Redesigning a minibinder against a halobacterial Tfx protein

The target is the DNA binding protein Tfx C-terminal domain-containing protein from Halobacteria.

Target sequence: MSRANVSSVEASARDNVERAKETVAFAEALSAPVRVEIPAGTDLYDAPQRVYDACDEAGVKVSQTAPDLMKTIGERAGDAVYGREVRERLLVTVAADGRIRVR

Starting binder sequence: MSPKEILEEYFGELMRLGKQRDPEKIVDLAEEVISKIVASGDDDDDDDDDSYTLEDVKDFLEIMFGDDPELIAEIEAIIAERS

Folding the sequences together gives this model.
């Protein structure tokens, strides 16, 4: 008697979709010219400057203003940021066109 | 001046006052920022894809000063009065 394993197939498919999303995001981060690590314990107020300093060294212009960048980091970090403190390491990548991603 | 330009103009001072933890000066400066943004709300530049409303300014200020809920409440009251 063959067993219909529908919920296992659905779990595998969902996992595959999630892994594909992670692979695309990882590939995009690898192709970005600037990668900035913001360590746990960093004051959120200092995060935009870390990004700008790294981009200056690489000759890349950030497409967001400093307040936009702070807002983006705080929003994208979710629970990794509480109040002003970065509680978990963040990776910010800046594409050649200045687009920001936070992971 | 757009809301983003106004906020960018005041960003450095807001950050400085936030580091000093001076809530009275922060409220005064936030009120000035909010008032300028409301005053500029009659601009006909309303087709931008980065539109910044008072709600976006509120969200930003909540991120910036989120560890001081009394300060946030005062800022939110100013926004509500002026919106």
């Amino acid at each position: 008697m063959s067993r219909a394993n529908v919920s296992s197939v659905e779990a595998s498919a969902r996992d595959n979709v999630e892994r594909a999303k992670e692979t695309v995001a990882f590939a995009e981060a690898l192709s970005a010219p600037v990668r900035v690590e913001i360590p746990a314990g960093t004051d959120l107020y200092d995060a935009p400057q870390r990004v700008y300093d790294a981009c200056d060294e690489a000759g890349v212009k950030v497409s967001q203003t400093a307040p936009d960048l702070m807002k983006t980091i705080g929003e994208r970090a979710g629970d990794a940021v509480y109040g002003r403190e970065v509680r978990e390491r963040l990776l910010v990548t800046v594409a050649a066109d200045g687009r920001i991603r936070v992971r | 001046m757009s809301p983003k330009e106004i906020l960018e103009e005041y960003f450095g001072e807001l950050m400085r006052l936030g580091k000093q933890r001076d809530p009275e000066k922060i409220v005064d400066l936030a009120e000035e920022v909010i008032s300028k943004i409301v005053a500029s709300g009659d601009d006909d530049d309303d087709d931008d894809d980065d539109s910044y409303t008072l709600e976006d300014v509120k969200d930003f200020l909540e991120i910036m000063f989120g560890d001081d809920p009394e300060l946030i409440a005062e800022i939110e009251a100013i926004i509500a009065e002026r919106s």

All structures and binding effects here are computed predictions, untested by experiment.

What is the expected effect of mutating E to H at position 8 of the binder? Binding is likely much impaired. In the parent sequence, meaning the best design so far, E8 sits in the first helix and rests against target T65. The mutant cannot be placed reliably on the target, so what histidine does there is unclear. E8 stays.

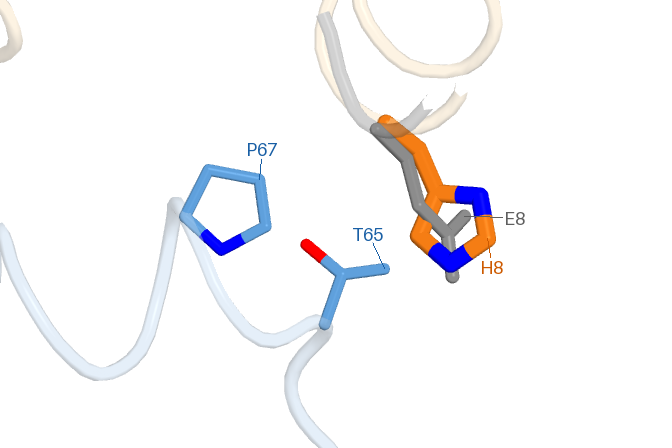
E to H at position 8, overlaid on the parent pose near target T65 and P67, with the old side chain gray, the new one orange and target residues blue. In every panel, a dashed line is a polar contact in that particular model; the text counts only contacts that most of the models share.

Does F to L at position 60 lose or gain affinity? It gains predicted affinity. From the third helix, leucine touches the same target residues as phenylalanine: P67, M70 and K71. Meanwhile, binder M15, K19 and Y52 pick up contacts with target M70, R84 and D68, respectively. The smaller hydrophobic side chain may let the surfaces settle closer together. This mutant becomes the parent sequence.

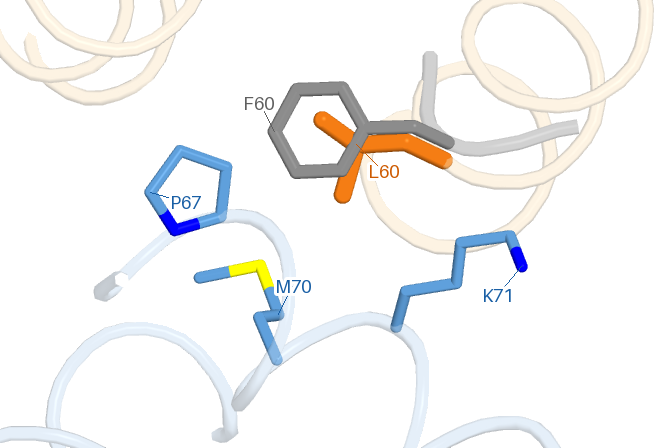
F to L at position 60, beside target P67, M70 and K71.

Would F to L at position 11 make the binder bind any differently? Yes, far more weakly, by prediction. F11, in the first helix, lies against target A66, P67 and M70, and the mutant has no dependable bound pose. This nonpolar patch may need the broad face of a ring, so F11 stays.

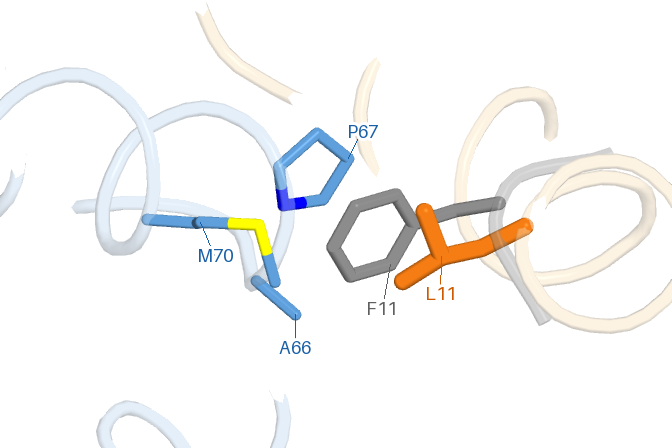
F to L at position 11, overlaid on the parent pose near target A66, P67 and M70.

Is binding lost with M to Y at position 15, D to N at 59 and M to K at 64? Yes, predicted binding declines sharply, and no convincing complex forms. Both parent methionines nestle against target Y45 and M70, while D59 touches target K71. A rigid ring or a charge may fit poorly where the flexible, nonpolar methionines sit, but no single mutation can be blamed. None is kept.

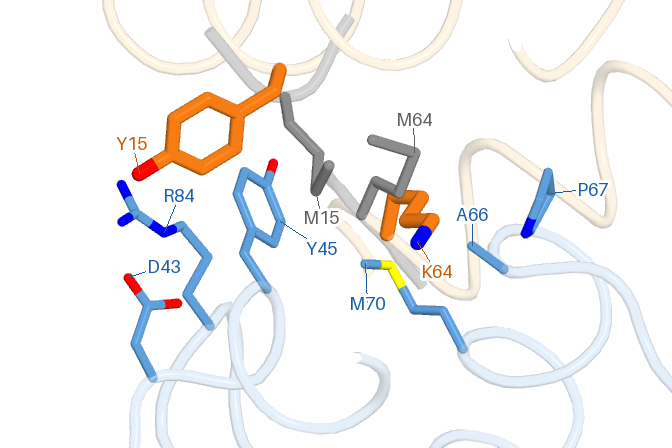
M to Y at position 15 and M to K at 64, overlaid on the parent pose near target Y45 and M70.

If we introduce L to A at position 7, F to Y at 11, I to W at 63 and D to F at 67, should we expect improvement? No, expect a steep decline. In the parent sequence, L7 and F11 meet target P67, I63 meets target K71 and G74, and loop residue D67 touches target G83. Shrinking one side chain and enlarging the others may spoil the fit. The mutant has no reliable pose and is dropped.

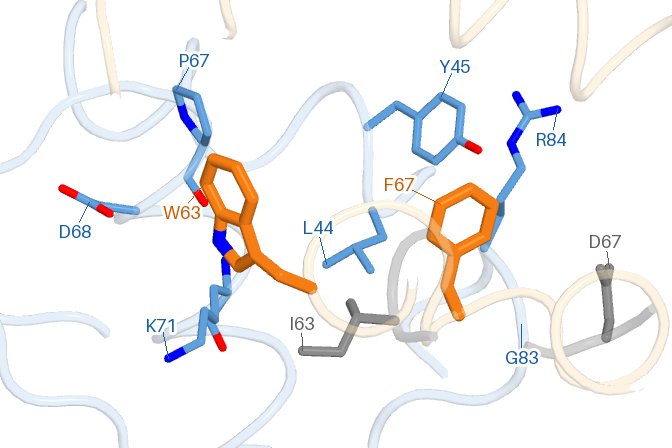
I to W at position 63 and D to F at 67, overlaid on the parent pose near target K71, G83 and R84.

How does F to Y at position 11 alone affect the bound state? It is predicted to be destabilised. Tyrosine still covers target A66, P67 and M70, and binder K4 gains a salt bridge to target D68, but binder M15 and K19 lose touch with target M70 and R84, respectively. Together with the leucine result, this suggests that the patch prefers a ring without a polar hydroxyl. F11 stays.

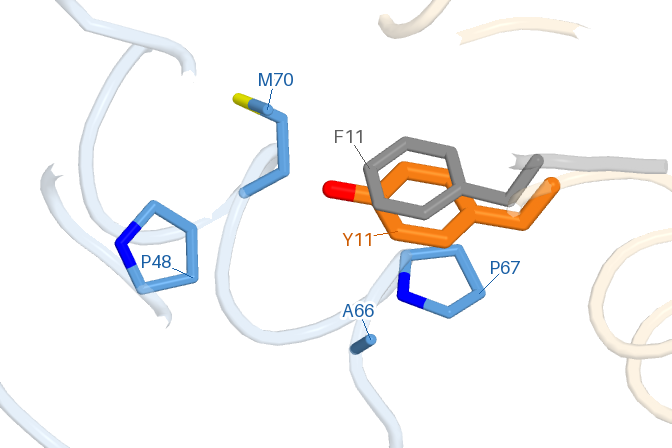
F to Y at position 11, beside target A66, P67 and M70.

What is the expected outcome of G to H at position 18, K to M at 58, D to S at 59 and L to F at 61? Binding is likely improved. In the first helix, H18 leans on target Y45 and R84, which glycine only grazes. S59 gives up most of the contact with target K71 but removes a negative charge near target E75. Positions 58 and 61 make no lasting target contact. Elsewhere, binder Y52 reaches target K71, while binder K19 loses its salt bridge to target D46, and binder M15 and L60 leave target M70. Added packing and reduced repulsion are plausible causes, though neither is isolated. All four mutations carry forward.

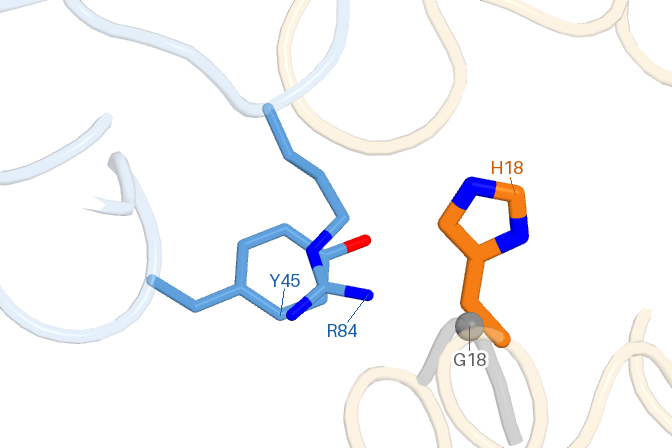
G to H at position 18, beside target Y45 and R84.

Is affinity gained or lost with K to E at position 36, V to A at 38, G to L at 41 and D to G at 45? Neither, as predicted affinity is about the same. These positions in the second helix and following loop have no stable contact with the target before or after. The parent sequence stands.

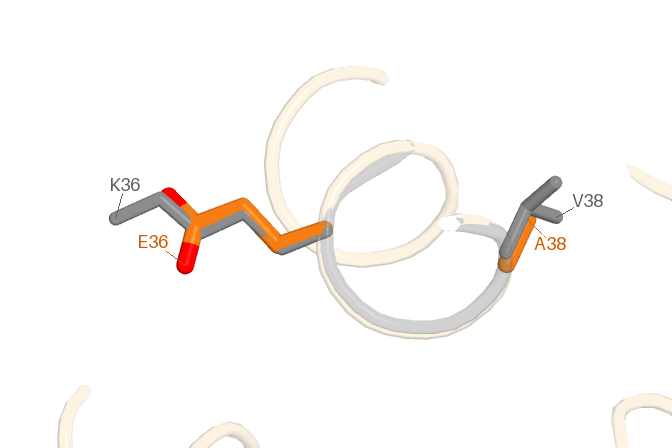
K to E at position 36 and V to A at 38, with no target residue close enough to draw.

Would K to E at position 4, M to F at 15 and K to R at 19 change binding? Yes, it is predicted to be far weaker, with no trustworthy pose. In the parent sequence, K4 pairs with target D68, M15 touches target Y45, and K19 touches target Y45 and R84. Reversing the charge at position 4 could turn attraction into repulsion, although either other mutation may contribute. All are discarded.

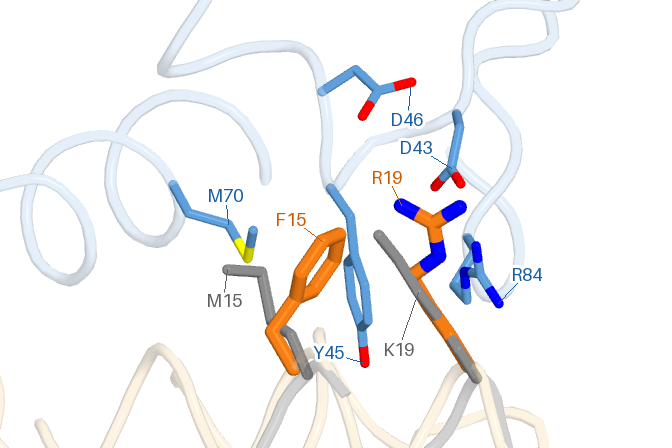
K to R at position 19 and M to F at 15, overlaid on the parent pose near target Y45, D46 and R84.

Is binding lost with E to I at position 32? No, it is predicted to be preserved. Neither side chain engages the target from this spot in the second helix, which probably explains why removing a charge matters so little. The parent sequence keeps E32.

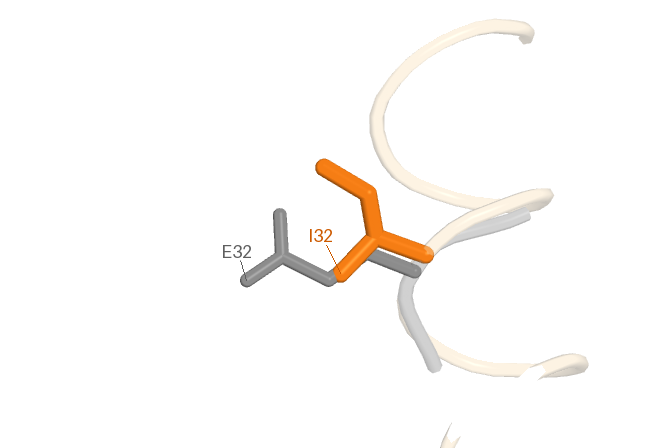
E to I at position 32, with no target residue close enough to draw.

If we introduce E to R at position 9, K to R at 36 and S to D at 51, should the binder improve? Yes, improvement is expected. None of these positions holds a target contact before or after, so the contacts offer no direct explanation. However, binder Y52, next to D51 in the loop, gains a hydrogen bond to the backbone of target D68, while binder E8 and L60 lose contact with target P67. The binder may be seated a little differently. This mutant becomes the parent sequence.

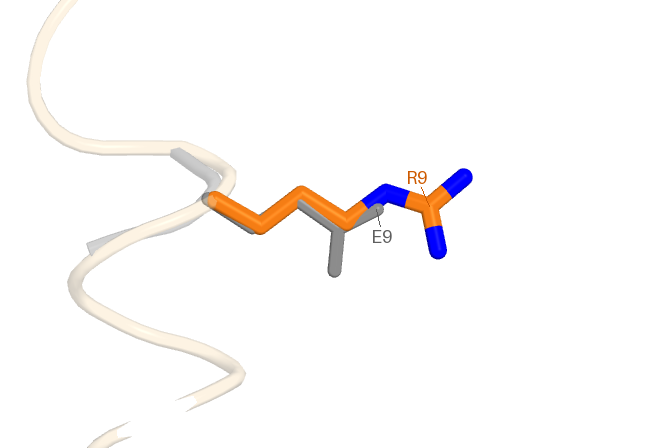
E to R at position 9, with no target residue close enough to draw.

What happens to the bound state with M to W at position 15, Y to N at 52, L to W at 60 and I to Y at 63? It is strongly destabilised in the prediction, leaving no reliable pose. In the parent sequence, M15 meets target Y45, Y52 hydrogen bonds to target D68, and L60 and I63 press on target K71. The large rings may crowd the interface, and asparagine may be too short to replace tyrosine. Nothing is kept.

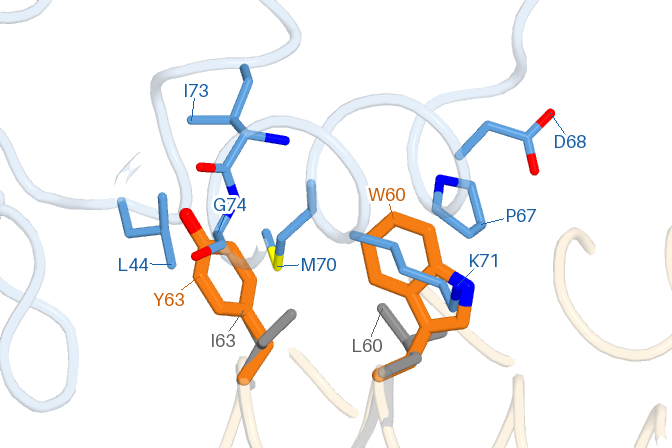
I to Y at position 63 and L to W at 60, overlaid on the parent pose near target M70, K71 and G74.

What should we expect from P to G at position 3, G to P at 12, H to G at 18 and F to L at 61? Binding is likely much impaired. Glycine gives up most of the contact H18 makes with target Y45 and R84. The other positions are off the interface, but proline at 12 could disrupt the first helix. Binder D56 loses its packing against target K71, and binder I63 leaves target G74 and E75. New methionine contacts around target Y45 and M70 apparently do not compensate, and the parent sequence stands.

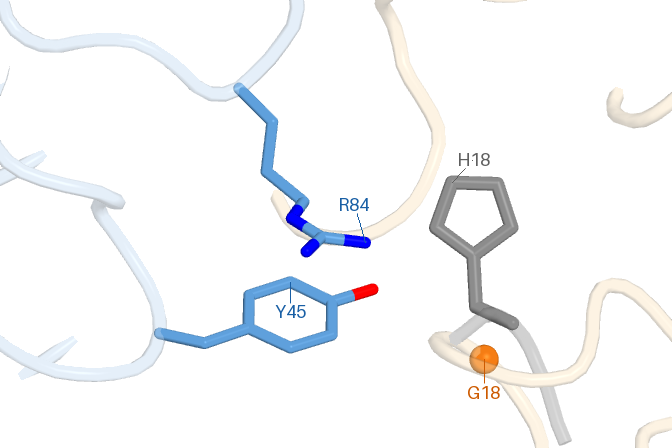
H to G at position 18, beside target Y45 and R84.

Does affinity rise or fall with Y to I at position 52, S to E at 59, L to F at 60 and I to E at 63? Predicted affinity falls steeply, and the pose becomes uncertain. Isoleucine cannot supply the side-chain hydrogen bonding of Y52, which binds target D68. Binder S59 and I63 lie near target E75, which could repel both new glutamates, and F60 undoes an earlier gain beside target K71. The mutant is dropped.

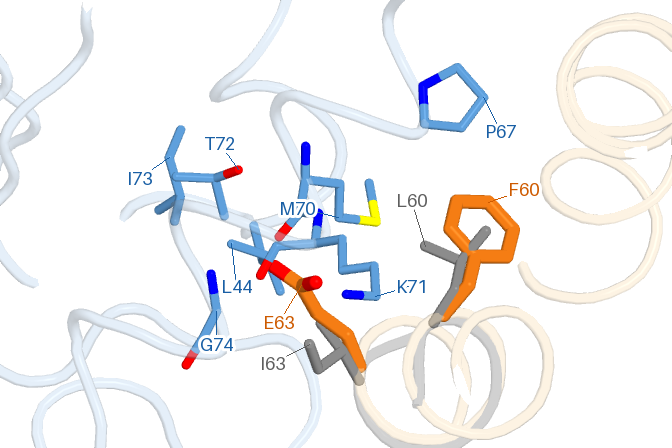
I to E at position 63 and L to F at 60, overlaid on the parent pose near target M70, K71 and G74.

Would the binder bind differently with E to N at position 8, L to M at 60, I to V at 63 and M to E at 64? Yes, modelled binding is far weaker, with no convincing complex. In the parent sequence, E8 touches target T65, L60 and I63 share target K71, and M64 makes a backbone hydrogen bond to target Y45. Poorer packing or the new charge at 64 could be responsible. None carries forward.

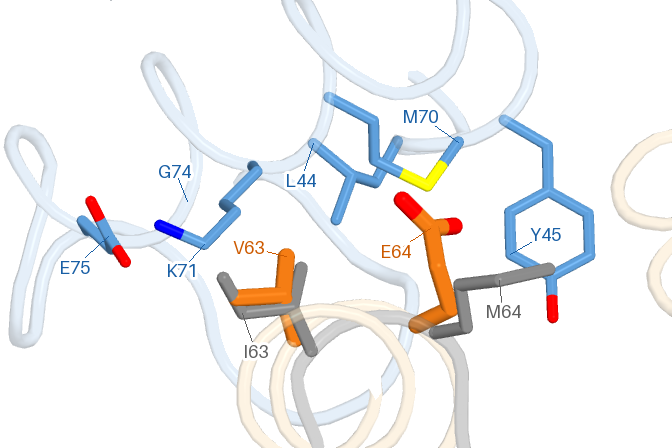
I to V at position 63 and M to E at 64, overlaid on the parent pose near target Y45, K71 and E75.

Is binding lost with E to L at position 8, M to W at 15 and H to D at 18? Yes, expected binding declines greatly, and the mutant cannot be placed with confidence. Along the parent's first helix, E8 meets target T65, while M15 and H18 share target Y45. Aspartate might seem a natural partner for nearby target R84, but it lacks histidine's ring, and tryptophan may be too bulky. The parent sequence stays.

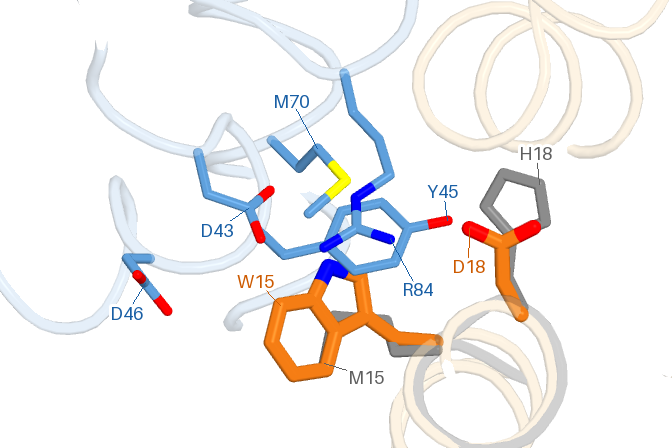
M to W at position 15 and H to D at 18, overlaid on the parent pose near target Y45, D46 and R84.

If we introduce M to P at position 1, G to L at 41 and D to E at 47, should we expect improvement? No, expect no meaningful change. Neither the old nor the new residues keep contact with the target. Binder Y52 adds packing against target D68 without a clear benefit, and the mutations are not adopted.

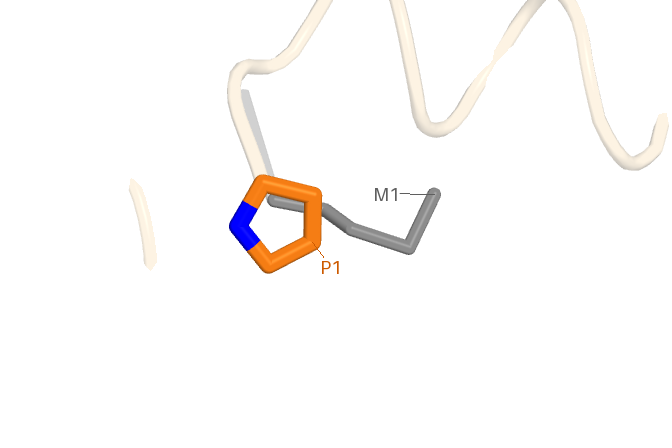
M to P at position 1, with no target residue close enough to draw.

How do K to L at position 19, Y to K at 52, M to D at 64 and D to E at 67 affect the bound state? It is predicted to be severely destabilised, with no dependable pose. In the parent sequence, K19 and M64 engage target Y45, Y52 hydrogen bonds to target D68, and D67 only brushes target G83 and R84. As in the earlier mutants at 64, a charge replaces methionine, which is suggestive but never tested alone. The mutant is set aside.

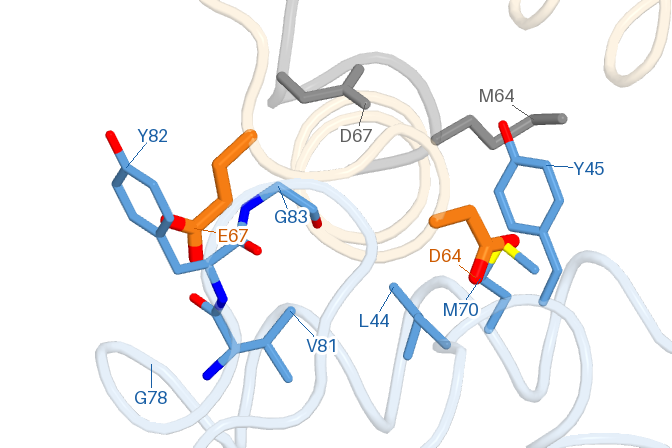
M to D at position 64 and D to E at 67, overlaid on the parent pose near target Y45, M70 and G83.

The best design carries the new residues R9, H18, R36, D51, M58, S59, L60 and F61. It has a confidently modelled interface and is predicted to bind far better than the starting binder.

Final binder sequence: MSPKEILERYFGELMRLHKQRDPEKIVDLAEEVISRIVASGDDDDDDDDDDYTLEDVMSLFEIMFGDDPELIAEIEAIIAERS

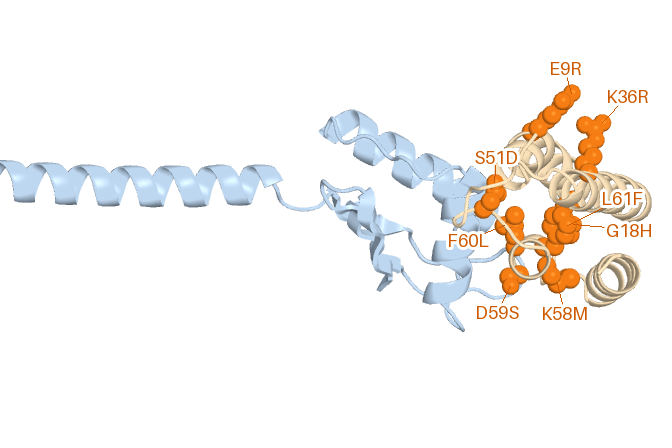
The final complex, with the target pale blue, the binder pale orange and side chains that differ from the start as orange spheres.

The predictions favor a binder that grips this target with its first and third helices and one loop tyrosine. In the first helix, they favor phenylalanine over leucine or tyrosine at position 11, against target A66, P67 and M70, and glutamate over histidine at 8, beside target T65. Binder M15, H18 and K19 gather around target Y45, with the histidine ring also reaching target R84. Binder Y52 supplies hydrogen bonds to target D68.

In the third helix, the predictions favor medium-sized nonpolar side chains: L60 against target K71, I63 against target K71, G74 and E75, and M64 beside target Y45. Binder D56 adds a salt bridge to target K71. The second helix tolerates the changes tried. Although the evidence comes only from combined mutations, the predictions argue against aromatic rings at 15 or 63, a charge at 64, acidic side chains facing target D68 or E75, and proline in the middle of the first helix.